Side-chain substitutions in a minibinder against region 4 of a Verrucomicrobiota sigma factor

The starting design was a 63-residue minibinder modelled with its long first helix across the target and a shorter second helix adding nonpolar contacts. The target was an RNA polymerase sigma factor 70 region 4 type 2 domain-containing protein from a Verrucomicrobiota bacterium. All structures and binding outcomes here were computed, and none was measured experimentally.

Target sequence: MVGKEATTGLGNTLVDEIEARNVWGFQISVSAPKQNLAQLYRFCFLMLGDSGKAQEVFQRTLHEAARRAAREGLPNERFWLFRDARWRCLEASETDLQAEPLEIEEQEITAGTASQIERLEPIQLAIWISAAPEPQRTALAFFYLDEFDHREIADLAELKLSELSRLLAVGRRQFQAWLGATFPERPPV

Starting design: DEDDEDFDEDFELMEEERRLIRERYEKEAAGIADRYIREFAKDDEDSDFLERLRGLHHRHRRR

A model of the two together, with the target as the first chain:
């Protein structure tokens, strides 16, 4: 395996090959930026509930990252990207007329959440998360992104860890209630 | 007054939930992000940033 494939004029194809191939020599150096980018898009999508708006914020975040990297460097690039994306998602939400907050009945936590999650489409989750008020929306988006531990989420969301823990506990109950309402299950057959 | 003991059990359930959600959708999101990077690269005069996103470290290039 030659390490010079990245020098071709076909950079777009190279990105695809890196994703499709998990060569150990490239895996450390190139897969981390790609993981950041996939998860950055997922975060924008969860925050906004709209693929077009998520695409716009994602691209704006990358453009600003490129500008800063060229001028002054970009230390801690991973955290910078998610902080900038979060801010841009919040700005985008302010220009939209907010949808009516989803009213979710409190229900007992039930078994079967895993089967309901298997039926859940990504757009449904994003619509639900993006409808939550701040800071609940940010906490849920970072949590279900499954990229950061609780300390990292608290840092990114600018919350005390105890506040985050409380938001996540509430959010889980709301999530399970919402799943039950969205996928009312008959007894398993 | 603020007791987080119940949080540990809820935390395990929440961890499984977010893992299942990520598994369902991570590959699709990677494909979407990759498509947008290619579009971004077409419009961008600064290929050094794209190389840095791929993990290539070339700082002596011109802008």
């Amino acid at each position: 395996m030659v390490g010079k494939e990245a020098t071709t004029g076909l950079g777009n194809t190279l990105v695809d090959e890196i994703e499709a191939r998990n060569v150990w020599g490239f895996q450390i150096s190139v897969s981390a930026p790609k993981q950041n980018l996939a998860q950055l898009y997922r975060f924008c999508f969860l925050m906004l509930g709209d693929s077009g708006k998520a695409q716009e914020v994602f691209q704006r975040t990358l453009h600003e990252a490129a500008r800063r990297a060229a001028r002054e460097g970009l230390p801690n690039e991973r955290f910078w990207l998610f902080r900038d994306a979060r801010w841009r998602c919040l700005e985008a939400s302010e220009t939209d007329l907010q949808a009516e907050p989803l009213e979710i009945e409190e229900q007992e936590i039930t078994a079967g959440t895993a089967s309901q999650i298997e039926r859940l489409e990504p757009i449904q989750l994003a619509i639900w998360i993006s409808a939550a008020p701040e800071p609940q929306r940010t906490a849920l988006a970072f949590f279900y992104l499954d990229e950061f531990d609780h300390r990292e989420i608290a840092d990114l969301a600018e919350l005390k860890l105890s506040e985050l823990s409380r938001l996540l506990a509430v959010g889980r109950r709301q999530f399970q209630a919402w799943l039950g309402a969205t996928f009312p299950e008959r007894p398993p057959v | 007054d603020e007791d987080d003991e119940d949080f540990d059990e809820d935390f395990e359930l929440m961890e499984e939930e977010r893992r299942l959600i990520r598994e369902r959708y991570e590959k699709e999101a990677a494909g979407i992000a990759d498509r947008y990077i290619r579009e971004f690269a077409k419009d961008d005069e600064d290929s050094d940033f794209l190389e840095r996103l791929r993990g290539l470290h070339h700082r002596h290039r011109r802008r």

The early turns of the binder's first helix met target Phe143, Asp146 and Arg172, its middle passed target Ile117 and Pro122, and its far end reached target Tyr41, Phe58 and Leu62. Each variant was compared with the template, the best design up to that point, which was initially the starting design.

1. I37K+F40L replaced binder Ile37, which rested on target Leu37, and Phe40, which lay against target Leu62 and His63. The variant underperformed in silico and was dropped. It could not be placed reliably on the target, possibly because lysine brought a charge to a nonpolar surface.

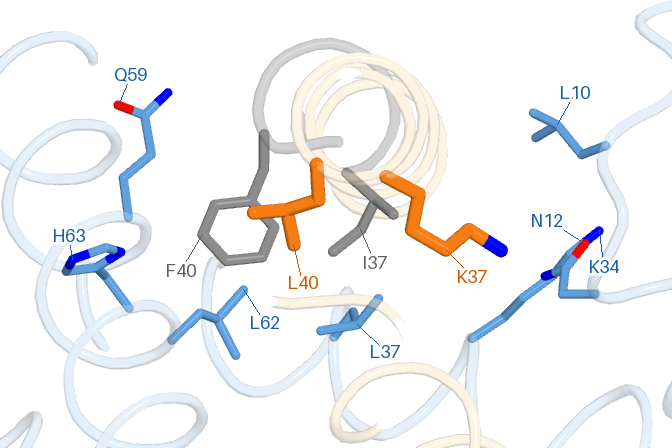
I37K+F40L near target Leu37, Leu62 and His63, with old side chains in gray, new ones in orange and target residues in blue. Dashes in these pictures mark polar contacts in a single prediction; the description keeps to bonds found in a majority of the models.

2. F11D+F40L repeated the substitution beside target Leu62 and His63 and removed binder Phe11 from target His150. Predicted binding was essentially unchanged, and the template stayed. In a shifted pose, Asp11 had no stable partner, while Leu40 still met target Leu62. This tolerance of leucine implicated Lys37 in the previous result.

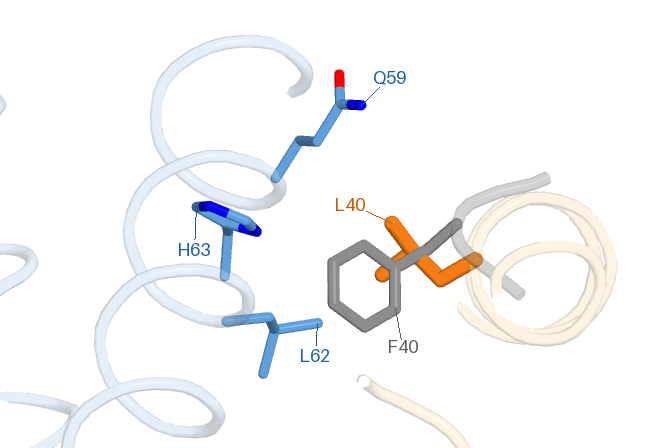
F40L beside target Gln59, Leu62 and His63.

3. F7T+R18D+R19K altered binder Phe7, on target Ser165, Arg19, which grazed target Asp146, and Arg18. The last formed a salt bridge with target Asp146, hydrogen-bonded to the backbone of target Phe143 and Phe148, and lay against target Tyr144. The variant was a poorer predicted binder and was discarded. No dependable pose emerged, plausibly because Asp18 could not donate those hydrogen bonds and would repel target Asp146.

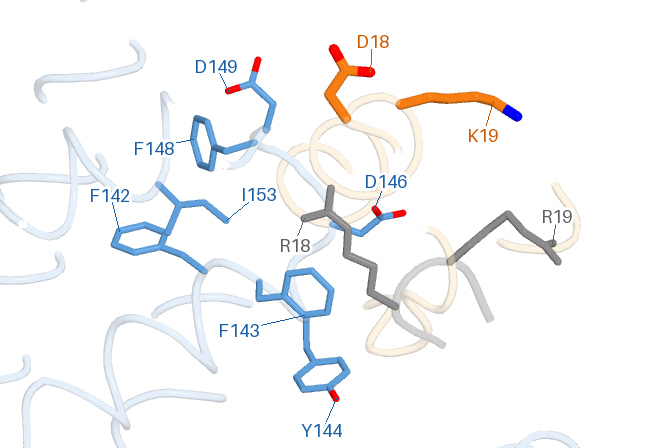
R18D+R19K, laid onto the earlier design's pose, near target Phe143, Asp146 and Phe148.

4. L20R+Y25H changed binder Leu20, against target Ala114 and Ile117, and Tyr25, against target Arg42 and Pro122. The pair was predicted to strengthen binding greatly and became the template. As the pose moved, Arg20 and the binder's existing Arg24 formed salt bridges with target Glu118. His25 hydrogen-bonded to the backbone of target Leu120 and nestled against target Glu121, Pro122 and Leu125. Charge pairing and a compact polar ring probably both suited this loop, although their contributions were not separated.

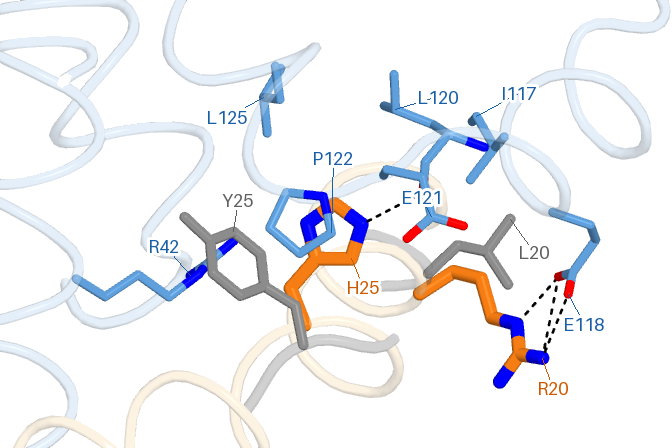
L20R+Y25H among target Glu118, Leu120, Glu121 and Pro122.

5. F11E+R52A removed binder Phe11 from target His150 and Arg52 from a salt bridge with target Glu77. The variant performed comparably in silico and was not adopted. Glu11 found no lasting contact, and Ala52 only brushed target Trp24. Neither original side chain appeared essential.

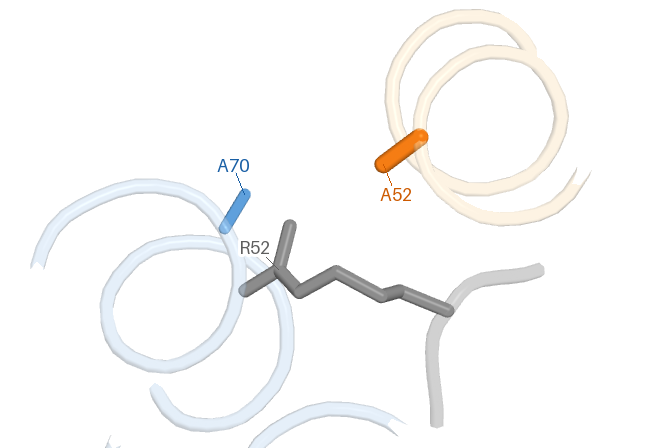
R52A near target Ala70, with the old binder laid onto the new pose.

6. M14I+R59L replaced binder Met14, seated on target Phe143, Leu168 and Arg172, and Arg59, a loop residue without a stable partner. The substitutions were predicted to weaken binding and were set aside. Leu59 also stayed clear of the target, while Ile14 kept target Phe143 and Arg172 but lost Leu168 as the pose shifted. The shorter, branched isoleucine may have lacked methionine's reach.

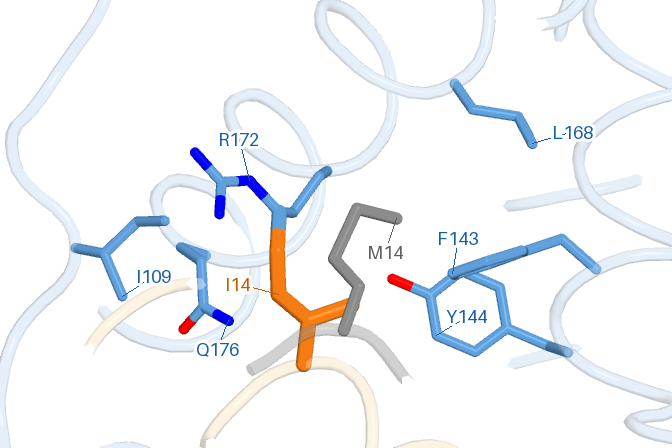
M14I beside target Phe143, Leu168 and Arg172.

7. L13F+R18E altered binder Leu13, which leaned on target Arg172, and Arg18, anchored at target Asp146 and the neighbouring backbone. This variant underperformed severely in silico and was rejected. Its placement was uncertain. Glutamate, like aspartate, presumably set a negative charge where the target favored a positive one, though Phe13 may have contributed.

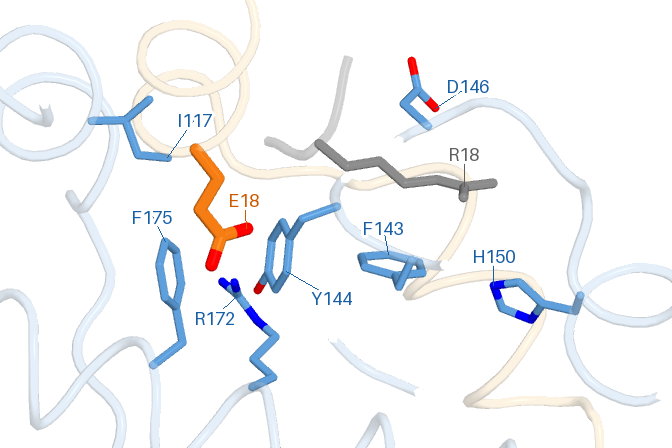
R18E, laid onto the earlier design's pose, near target Phe143, Tyr144 and Asp146.

8. A29I+Y36H+F40L changed binder Ala29, on target Arg42, Phe40, on target Leu62 and His63, and Tyr36, which touched target Tyr41 and Phe58 and hydrogen-bonded to target Gln55. The variant was a better predicted binder and became the template. Ile29 spanned target Tyr41, Arg42 and Phe45. His36 retained the tyrosine's neighbours and made a backbone hydrogen bond to target Gln59, which Leu40 also met alongside target Leu62. Binder Glu39 now hydrogen-bonded to target Gln55. Fuller packing against the aromatic rings was a plausible benefit, but no substitution could be credited alone.

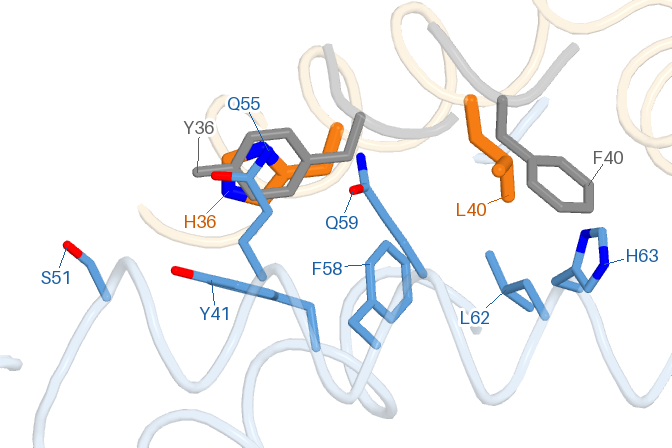
Y36H+F40L among target Tyr41, Gln55, Phe58, Gln59 and Leu62.

9. E15N+R18Y+L40E replaced binder Glu15, which touched target Phe143 and hydrogen-bonded to target His150, Arg18, paired with target Asp146, and Leu40, on target Gln59 and Leu62. Predicted binding weakened sharply, and the template was retained. The complex had no reliable arrangement. Tyrosine could not replace the salt bridge, and Glu40 introduced charge beside a leucine, so either might have been responsible.

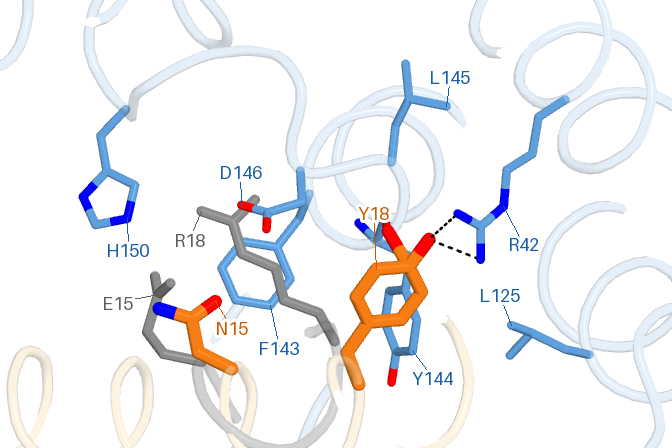
E15N+R18Y near target Phe143, Asp146 and His150.

10. D10N+R18L+I29V altered binder Asp10, against target Arg172, Arg18, at the target's Asp146 loop, and Ile29, on target Tyr41, Arg42 and Phe45. The result was a much poorer predicted binder and was not kept. No pose could be trusted. Leucine offered neither charge nor side-chain hydrogen bonds, suggesting that nonpolar packing was insufficient at position 18.

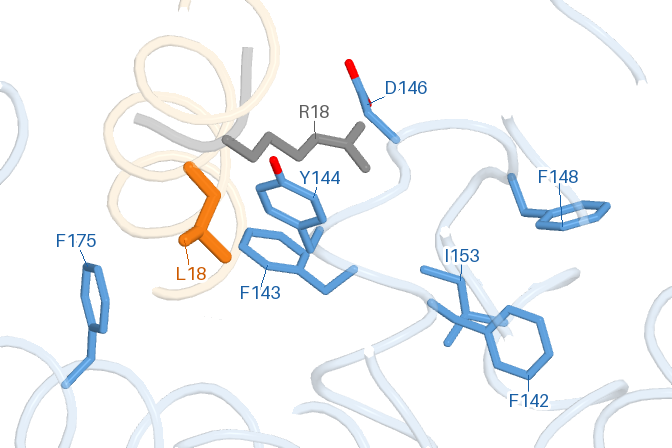
R18L near target Phe143, Tyr144, Asp146 and Phe148.

11. D10E+R52A lengthened binder Asp10, beside target Arg172, and shortened Arg52, by then only skimming target Ala66 and Ala70. The variant roughly matched the template in silico and did not replace it. Glu10 grazed target Arg172 and Arg173, and Ala52 settled on target Ala66. Both positions seemed peripheral.

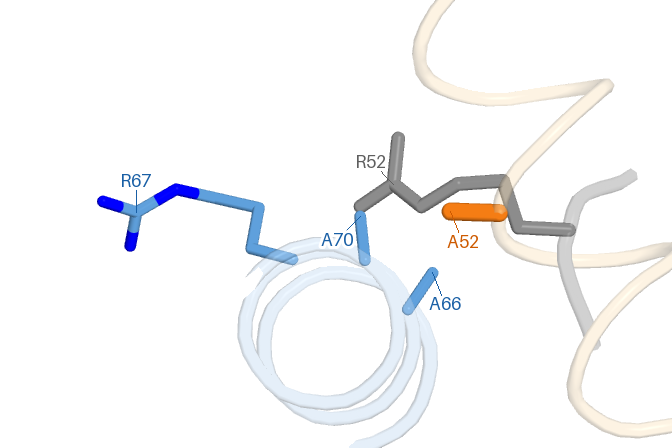
R52A near target Ala66, Arg67 and Ala70, with the old binder laid onto the new pose.

12. I37H+R62Q replaced binder Ile37, now against target Leu37 and Phe58, and Arg62, a loop residue with no persistent contact. The variant underperformed in silico and was dropped. His37 touched the same target residues and Gln62 remained unengaged, so these contacts did not explain the loss. As with lysine, polarity may have been unwelcome at position 37.

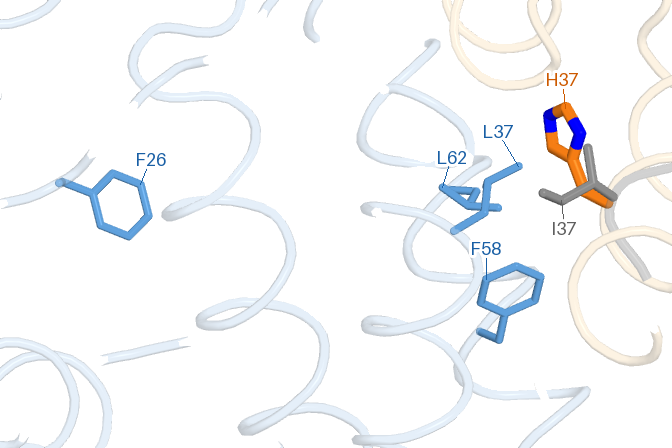
I37H against target Leu37 and Phe58.

13. R18I+R38V+D46N changed binder Arg18, with its bonds around target Asp146, along with Arg38 and Asp46, neither of which held a stable contact. The combination was predicted to weaken binding markedly and was discarded. Again the pose was unresolved. Because only Arg18 had been firmly engaged, its loss was the likeliest cause.

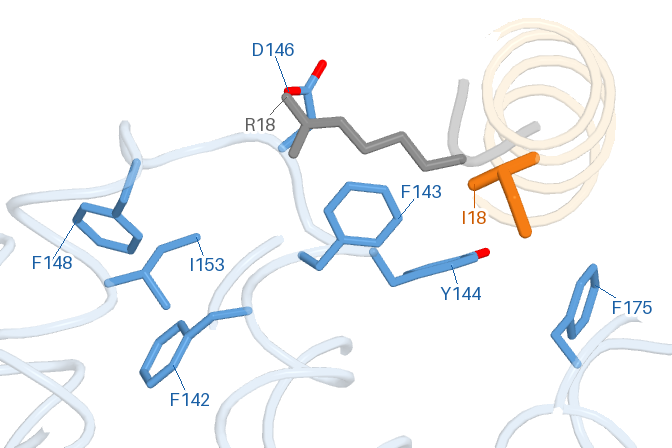
R18I near target Phe143, Tyr144, Asp146 and Phe148.

14. L53M+R54F altered the binder's second helix, where Leu53 grazed target Val23 and Arg54 lay on target Phe26. This variant outperformed the template in silico and succeeded it. In the adjusted pose, Met53 had no steady partner, but Phe54 lay against target Pro33, Leu37 and Leu81. Binder Phe49 also reached target Leu74, and binder Leu56 met target Lys34. Covering a nonpolar patch with an aromatic ring probably helped, although R54F was not tested alone.

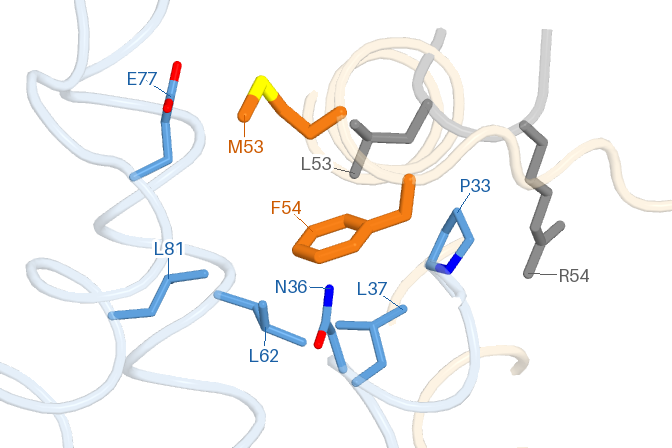
L53M+R54F near target Pro33, Leu37 and Leu81, with the old binder laid onto the new pose.

15. I32A+I37A trimmed binder Ile32, on target Tyr41, and Ile37, on target Leu37 and Phe58. Predicted binding stayed about level, and the template stood. Both alanines preserved those contacts. Considered with the lysine and histidine variants, this suggested that nonpolar character mattered more at position 37 than filling the space.

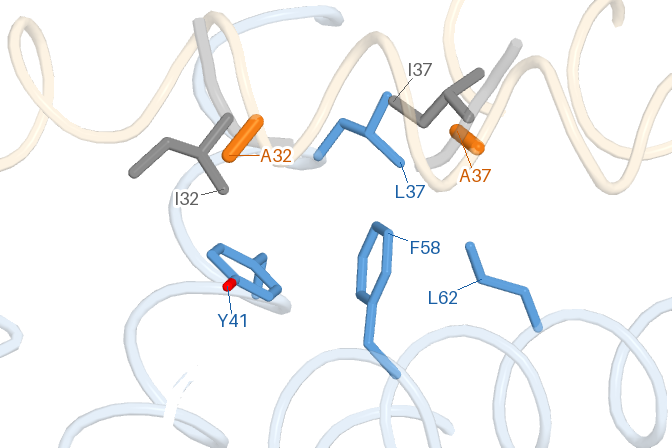
I32A+I37A beside target Leu37, Tyr41 and Phe58.

The best design overall was variant 14, which carried L20R+Y25H+A29I+Y36H+F40L+L53M+R54F. It was a far better predicted binder than the starting design, and its interface was modelled with confidence.

Final design: DEDDEDFDEDFELMEEERRRIRERHEKEIAGIADRHIRELAKDDEDSDFLERMFGLHHRHRRR

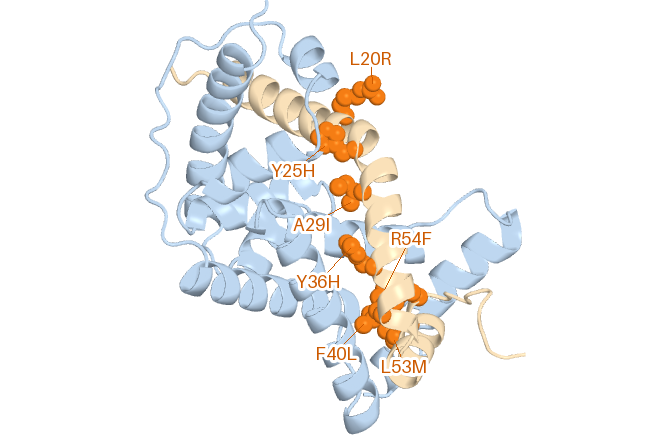
The whole final complex, with the target in pale blue, the binder in pale orange and side chains that differ from the start as orange spheres.

The predictions most consistently favored arginine at binder position 18, pairing with target Asp146 and bonding to the nearby backbone. Every variant with an acidic, aromatic or aliphatic replacement lost a reliable pose, although each carried other substitutions. They also favored a long, flexible Met14 reaching target Leu168, arginines at 20 and 24 facing target Glu118, and His25 bonding to the backbone of target Leu120. Binder Glu17, Ile21 and Arg22 remained at the interface but were never varied.

Farther along, the favored designs placed nonpolar Ile29 against target Tyr41 and Phe45, His36 near target Gln59, Leu40 on target Leu62, and aromatic Phe54 on target Pro33, Leu37 and Leu81. Binder positions 10, 11, 32 and 52 tolerated the changes in variants that left predicted binding level, and position 37 accepted isoleucine or alanine. The predictions argued against removing Arg18 and, more tentatively, against isoleucine at 14 or a polar or charged side chain at 37.